# A Helical Minibinder Against a Pyrinomonadaceae Integrase

A phenylalanine, next to a tryptophan on a short stretch of helix, presents its ring at one site on a site-specific integrase from a Pyrinomonadaceae bacterium. Around this aromatic pair lie acidic side chains, histidines, arginines and a loop proline. A 65-residue minibinder with two helices was modelled against this surface. All structures and outcomes described here are computer predictions, and binding was never measured.

Target sequence: MTFDEEAKLFEKLQGQEWVQRIVTMAINTGMREGEIFDFTWFDVDLPRGVIHIRVSKNGKDRFVPINQTVRAMLEGLPHTSEYVFPSPKTKGRLIAVKRRLIWRRAMQESKIFRFHDLRHTAATRMADYGADAFTLAAIFGWSDVRMALRYTHATDEEKRRAVENLVRPVGPSDESVTNEKGKVAALP

Starting binder: MKEEAIKLLEKLKAEAYAIMQAFQKYMLKHGKKLSKKTRKKWFRAFSFVTRIYRILEKLIKRMKS

Modelled complex:
Amino acid sequence: MTFDEEAKLFEKLQGQEWVQRIVTMAINTGMREGEIFDFTWFDVDLPRGVIHIRVSKNGKDRFVPINQTVRAMLEGLPHTSEYVFPSPKTKGRLIAVKRRLIWRRAMQESKIFRFHDLRHTAATRMADYGADAFTLAAIFGWSDVRMALRYTHATDEEKRRAVENLVRPVGPSDESVTNEKGKVAALP
Amino acid sequence: MKEEAIKLLEKLKAEAYAIMQAFQKYMLKHGKKLSKKTRKKWFRAFSFVTRIYRILEKLIKRMKS
């Protein structure tokens, strides 16, 4: 999803603050739909800036960092339930059937991103901003790091920088080493 | 002194955070075994301490500015 498509989506969601918050959460964390609706305020550590995702489908806990956008949103949310995103009616856990109905109603007239598309968007954007495969796997809870390869791979620039960083630090006057080996660069 | 007040407020904030962490550790270990009524009681207590932490955080920021 492009930023222009995101802006159009939020414009269509005017008056639907609950759905806007869910979209914001998904895009800025990459959390699975079930994780977003299952986590509680006990799982949120704002001072450390992390959300604890307990016992995922793959059996390992993970910690998802909280960025400024999610922090501001979470700090503004009322604590009406132990769930961060509760059922509006019962204040309990919002079950899958009901959240799908709410989502479908909100998206009915737009050519809509599925909930999974938001997680895909988060992964794509993190990769575009330089996250490597291990970082993505850790954030998204992928036990096999190869799942990250659809989003990121080592660029020529990253490979060149990594190899150049093997060059030992030298004084400004060691230019002969720079010319012959490419190991030493005069810093710009 | 303004500096002494800030130091005491930072200590209170740290204690509030320690209480929050104790609730989180307890709920991680025992939360699945608790009744819905008991979880709601613990949530209300946790939420209260979280509010105290935030009030102290905001107060400290204002006093430093």

From the binder's first helix, Tyr17 reached the loop carrying target Asp45 and Pro47, Gln24 hydrogen-bonded to the target backbone, and Leu28 rested on target His52 and Arg54. From the second, Phe43 and Phe46 lay against target Trp41 and Phe42, while Arg39, Ser47 and Arg54 made polar contacts nearby.

Each variant was compared with the reference, the best design up to that point. Replacements always refer to the binder.

## Met63Leu

Met63Leu left predicted affinity essentially unchanged. The position lay near the end of the second helix, where neither methionine nor leucine made lasting contact with the target. The starting design remained the reference.

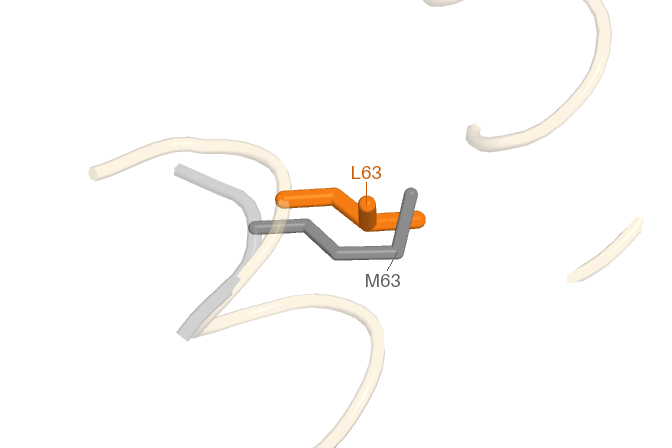
Met63Leu, with no target residue near enough to draw; close-ups show old side chains in gray, new ones in orange and target residues in blue. Throughout, dashed lines are the polar contacts of just the one model drawn; the text goes by what most predictions agree on, which may be fewer bonds.

## Arg39Tyr

With Arg39Tyr, predicted affinity fell. The arginine, on the second helix, had formed a salt bridge with target Glu82. Tyrosine lay against that glutamate and target Phe42 but offered no positive charge, and the added packing apparently did not repay the lost ion pair. The replacement was dropped.

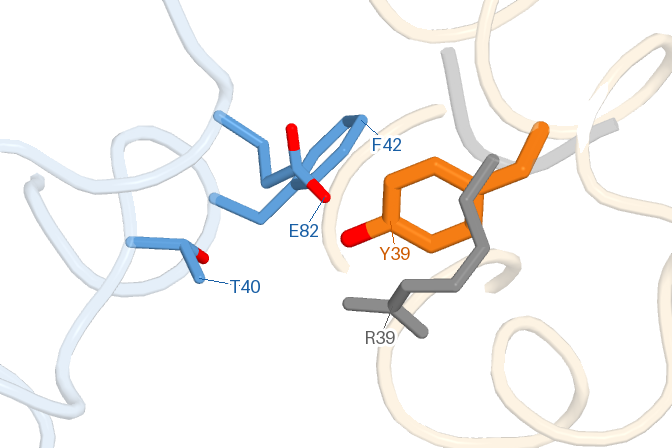
Arg39Tyr beside target Thr40, Phe42 and Glu82.

## Trp42Phe

Trp42Phe made no appreciable difference in silico. Both rings only grazed target Phe42 from the second helix, so the larger indole probably had little to contribute. The reference kept its tryptophan.

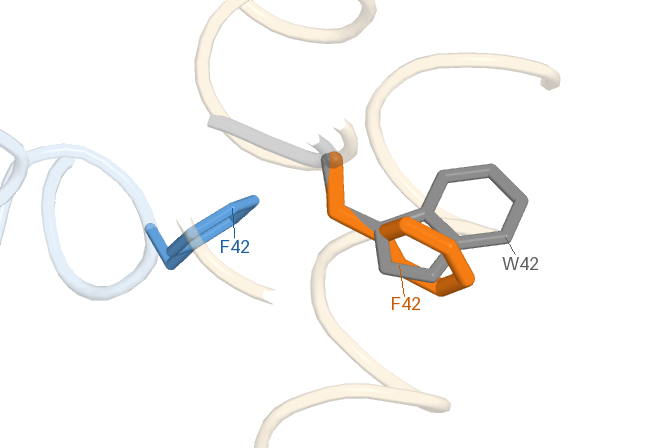
Binder Trp42Phe near target Phe42.

## Tyr17Leu and Leu28Tyr

Combining Tyr17Leu and Leu28Tyr weakened the modelled interaction. Leu17 still touched target Pro47 but gave up the tyrosine's hydrogen bond and packing with Asp45. Tyr28 preserved the contacts with target His52 and Arg54 and added a hydrogen bond to Asp61. The loss at Asp45 was a plausible cause, although the replacements were not separated. Neither was kept.

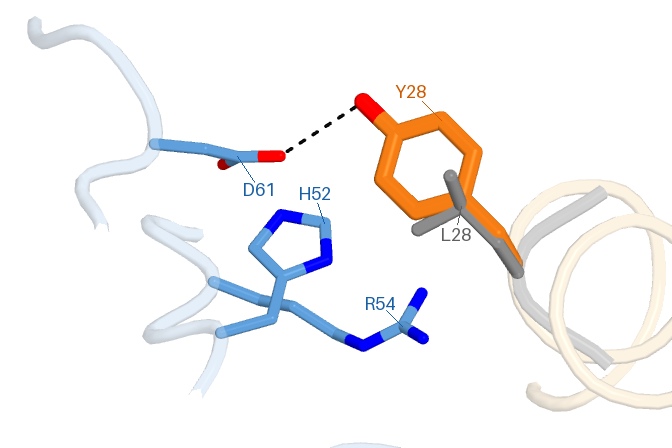
Leu28Tyr with target His52, Arg54 and Asp61.

## Phe43Met

The Phe43Met variant underperformed in silico. The phenylalanine had fitted among target Trp41, Phe42, His79, Ser81 and Glu82. Methionine maintained most of this packing but no longer reached Trp41, suggesting that a broad, rigid ring filled the space better than a flexible chain. Phe43 stayed.

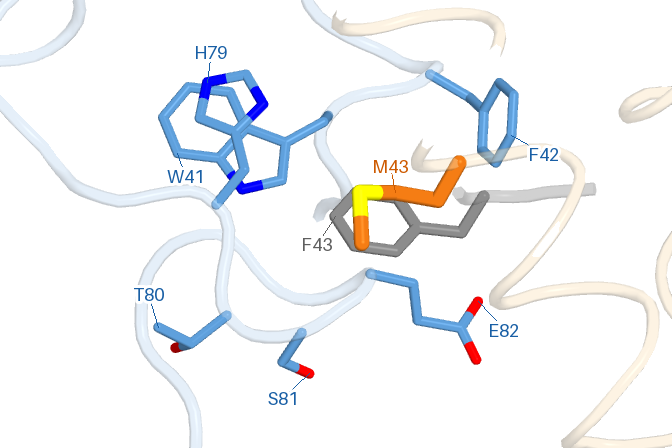
Phe43Met among target Trp41, Phe42, His79, Thr80, Ser81 and Glu82.

## Arg39Lys and Arg54Lys

Predicted affinity was lower with Arg39Lys and Arg54Lys together. Lys39 merely brushed target Glu82, where arginine had made a salt bridge. Binder Arg54 had packed on target Glu75 and hydrogen-bonded to its backbone, whereas Lys54 only skimmed Glu75 and His79. Since charge was conserved, the reach and hydrogen-bonding geometry of the guanidinium group probably mattered at one or both positions. Both arginines were retained.

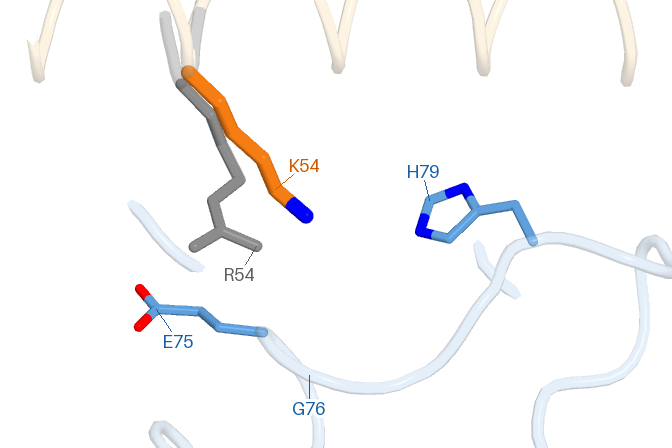
Binder Arg54Lys near target Glu75, Gly76 and His79.

## Gln24Tyr and Phe46Asn

Gln24Tyr with Phe46Asn produced a large predicted loss. Gln24 had hydrogen-bonded to the backbone of target Phe42 and Val44, and Phe46 had covered target Trp41 and Phe42. The variant could not be placed reliably on the target, so its contacts were unknown. A bulky ring might have fitted poorly against the backbone, or a small amide might have left the aromatic pair uncovered. The reference was unchanged.

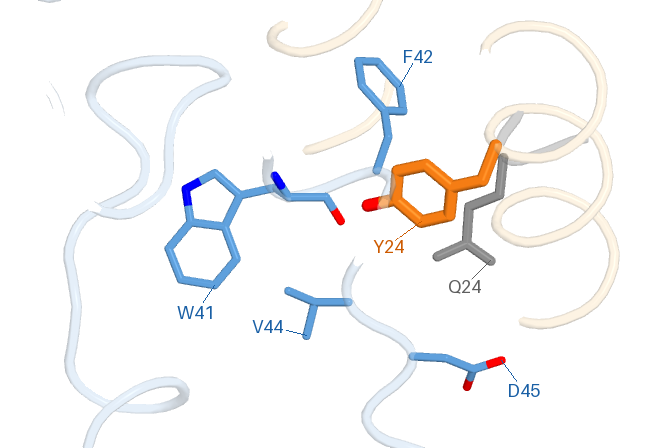
Gln24Tyr, overlaid on the reference pose, with target Trp41, Phe42, Val44 and Asp45.

## Phe23Tyr and Trp42Phe

Predicted affinity rose when Phe23Tyr accompanied Trp42Phe. Both positions, one on each helix, had only glancing contact with target Phe42 before and after, so the contacts did not explain the gain. Because Trp42Phe alone had been neutral, the result pointed to Tyr23, either by itself or in concert with the new phenylalanine. This variant became the reference.

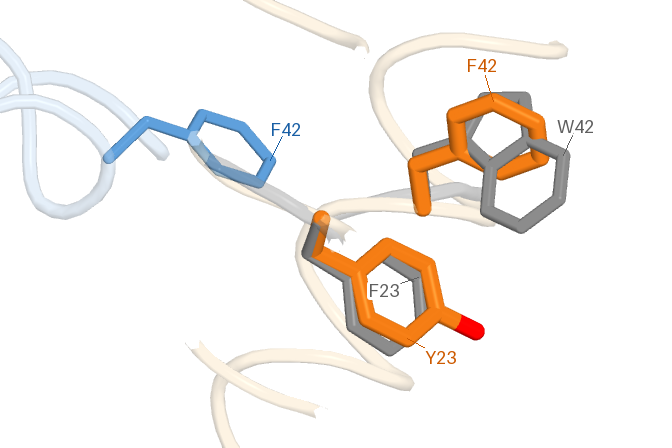
Phe23Tyr and Trp42Phe on the binder, near target Phe42.

## Tyr17Phe and Phe46Arg

The pair Tyr17Phe and Phe46Arg made the modelled interaction far weaker. In the reference, Tyr17 hydrogen-bonded to target Asp45 and packed on Asp45, Pro47 and Arg48. The variant removed its hydroxyl and put a charge where Phe46 had met target Trp41 and Phe42. No trustworthy pose emerged, and either change could have been responsible. Both were discarded.

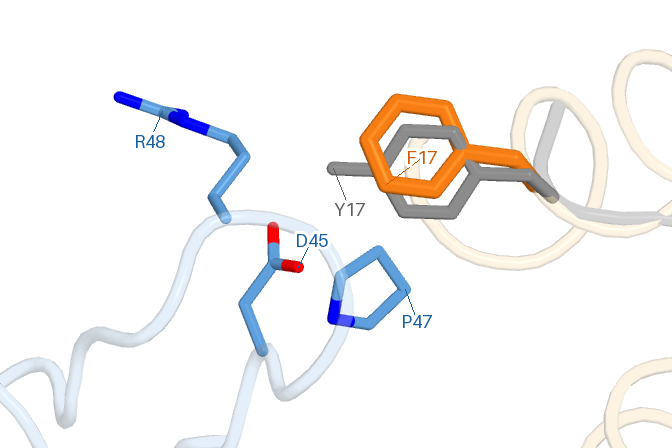
Tyr17Phe, superimposed on the reference pose, with target Asp45, Pro47 and Arg48.

## Gln24Arg

Gln24Arg outperformed the reference in silico. Arginine kept the glutamine's hydrogen bonds to the backbone of target Phe42 and Val44, along with its packing on Phe42. It also lay against target Asp45 and formed a salt bridge with it. Adding an ion pair without sacrificing the existing bonds was the likely benefit, and Arg24 was carried forward.

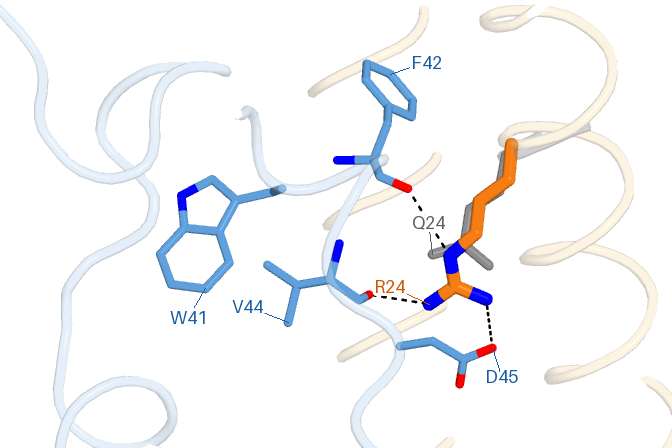
Gln24Arg with target Trp41, Phe42, Val44 and Asp45.

## Phe42Met

Predicted affinity held steady after Phe42Met. Like tryptophan and phenylalanine before it, methionine scarcely touched target Phe42, consistent with a tolerant position at the rim of the interface. The binder kept its phenylalanine.

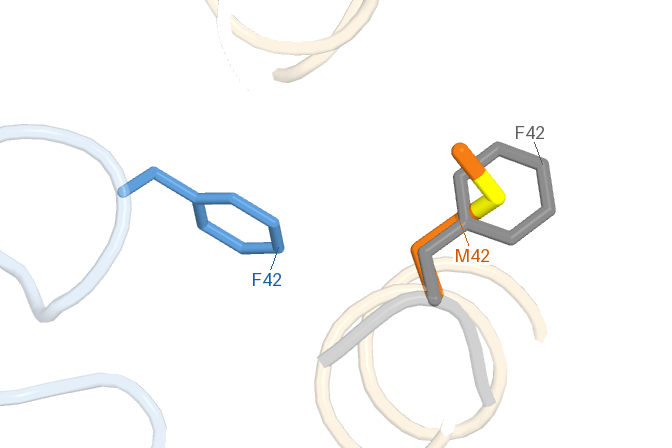
Binder Phe42Met near target Phe42.

## Ser47Leu

Ser47Leu brought neither a predicted gain nor a loss. On the second helix, the serine's hydrogen bond to target His79 gave way to leucine packing on the same residue, while binder Arg54 stopped packing on target Glu75. Nonpolar contact may have roughly offset what was lost. Ser47 remained.

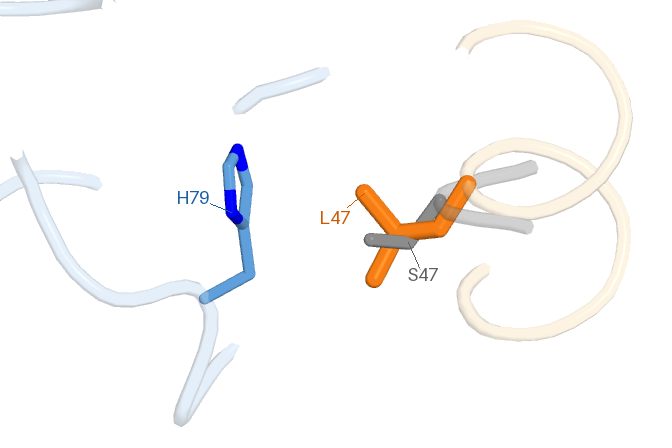
Ser47Leu beside target His79.

## Leu28Gly

With Leu28Gly, the modelled interaction was about as strong as before. Glycine gave up the leucine's packing on target His52 and Arg54, leaving only marginal contact with the latter. That packing therefore seemed to contribute little. The replacement was not adopted.

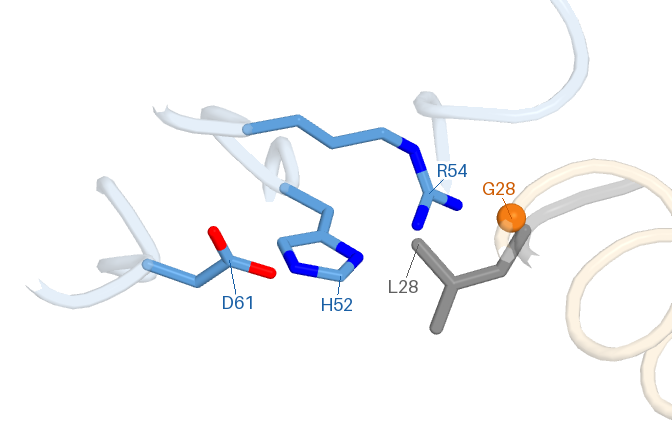
Leu28Gly near target His52, Arg54 and Asp61.

## Tyr23Ile and Phe43Gln

Together, Tyr23Ile and Phe43Gln lowered predicted affinity. Ile23 packed on target Phe42, which the tyrosine had only grazed, but Gln43 lost the ring's contacts with target Trp41 and His79. Elsewhere, binder Ser47 gained packing on His79 and binder Leu28 lost it on target His52. The result echoed Phe43Met, though removing Tyr23 might also have been costly. The reference stood.

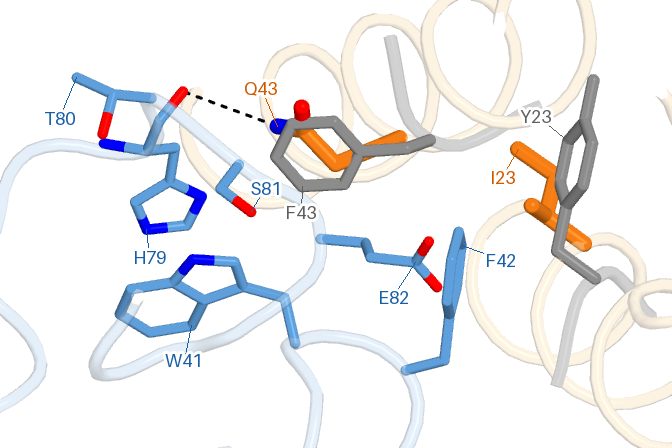
Phe43Gln and Tyr23Ile with target Trp41, Phe42, His79, Thr80, Ser81 and Glu82.

## Arg24Lys and Leu28Tyr

Predicted affinity was higher with Arg24Lys and Leu28Tyr. Lys24 gave up the arginine's contacts with target Phe42, Val44 and Asp45, instead packing on and hydrogen-bonding to target His52. Tyr28 kept the leucine's contacts with target His52 and Arg54, and added packing and a hydrogen bond with Asp43. Binder Tyr17 gained a hydrogen bond to target Arg48, while binder Arg54 lost its packing on target Glu75.

In the earlier pairing with Leu17, Tyr28 had bonded to Asp61 instead, so its role appeared to depend on context. Neither replacement could be credited alone, and both were kept.

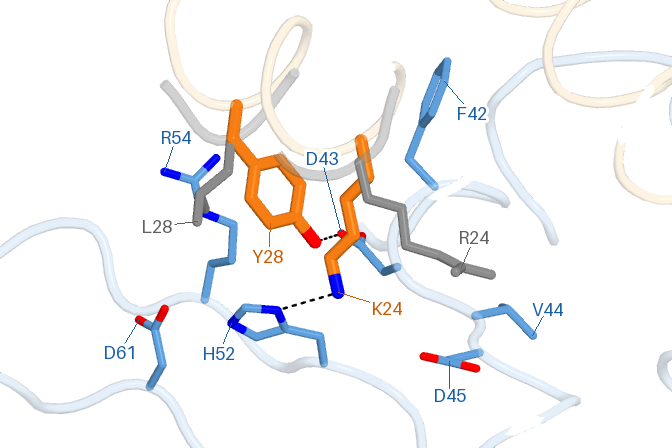
Leu28Tyr and Arg24Lys with target Phe42, Asp43, Val44, Asp45, His52, Arg54 and Asp61.

## The resulting design

This last variant was the best overall. It differed from the start by Phe23Tyr, Gln24Lys, Leu28Tyr and Trp42Phe, had much higher predicted affinity, and was modelled with a confident interface.

Final binder: MKEEAIKLLEKLKAEAYAIMQAYKKYMYKHGKKLSKKTRKKFFRAFSFVTRIYRILEKLIKRMKS

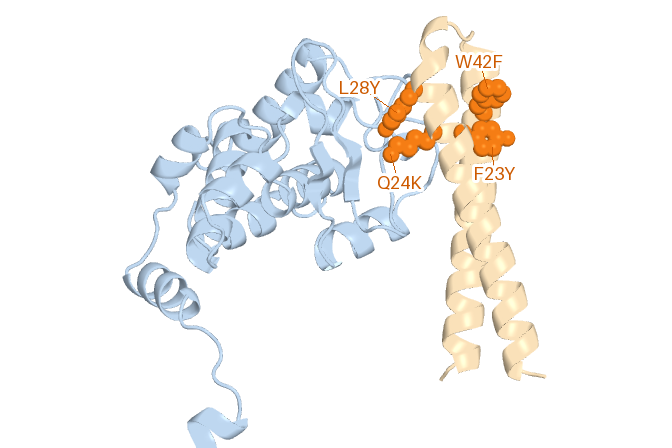
The final complex, with the target in pale blue, the binder in pale orange and side chains that differ from the start as orange spheres.

## What the target asked of a binder

The predictions favored aromatic rings at binder positions 43 and 46, against target Trp41 and Phe42. The evidence was most direct at 43, where even methionine fell short. Polar replacements at 46 appeared in both of the largest predicted losses, though always with a second change. Binder Met27 also packed on target Phe42, and binder Met20 and Tyr53 on target Pro47, but these were never varied.

Around this core, the models favored specific polar partners: tyrosine at 17 for target Asp45 and Arg48, and arginines at 39 and 54, which in the final design formed salt bridges with target Glu82 and Glu75. Position 24 suited a long, basic side chain, either arginine facing Asp45 or, best of all, lysine facing His52 with Tyr28 bonded to Asp43. Tyrosine at 23 accompanied an unexplained predicted gain, while positions 42, 47 and 63 tolerated the alternatives tried.

The changes to avoid, on these predictions, were removing the rings at 43 or 46, taking the hydroxyl from 17 or the charge from 39, and treating lysine as interchangeable with arginine opposite the target's glutamates.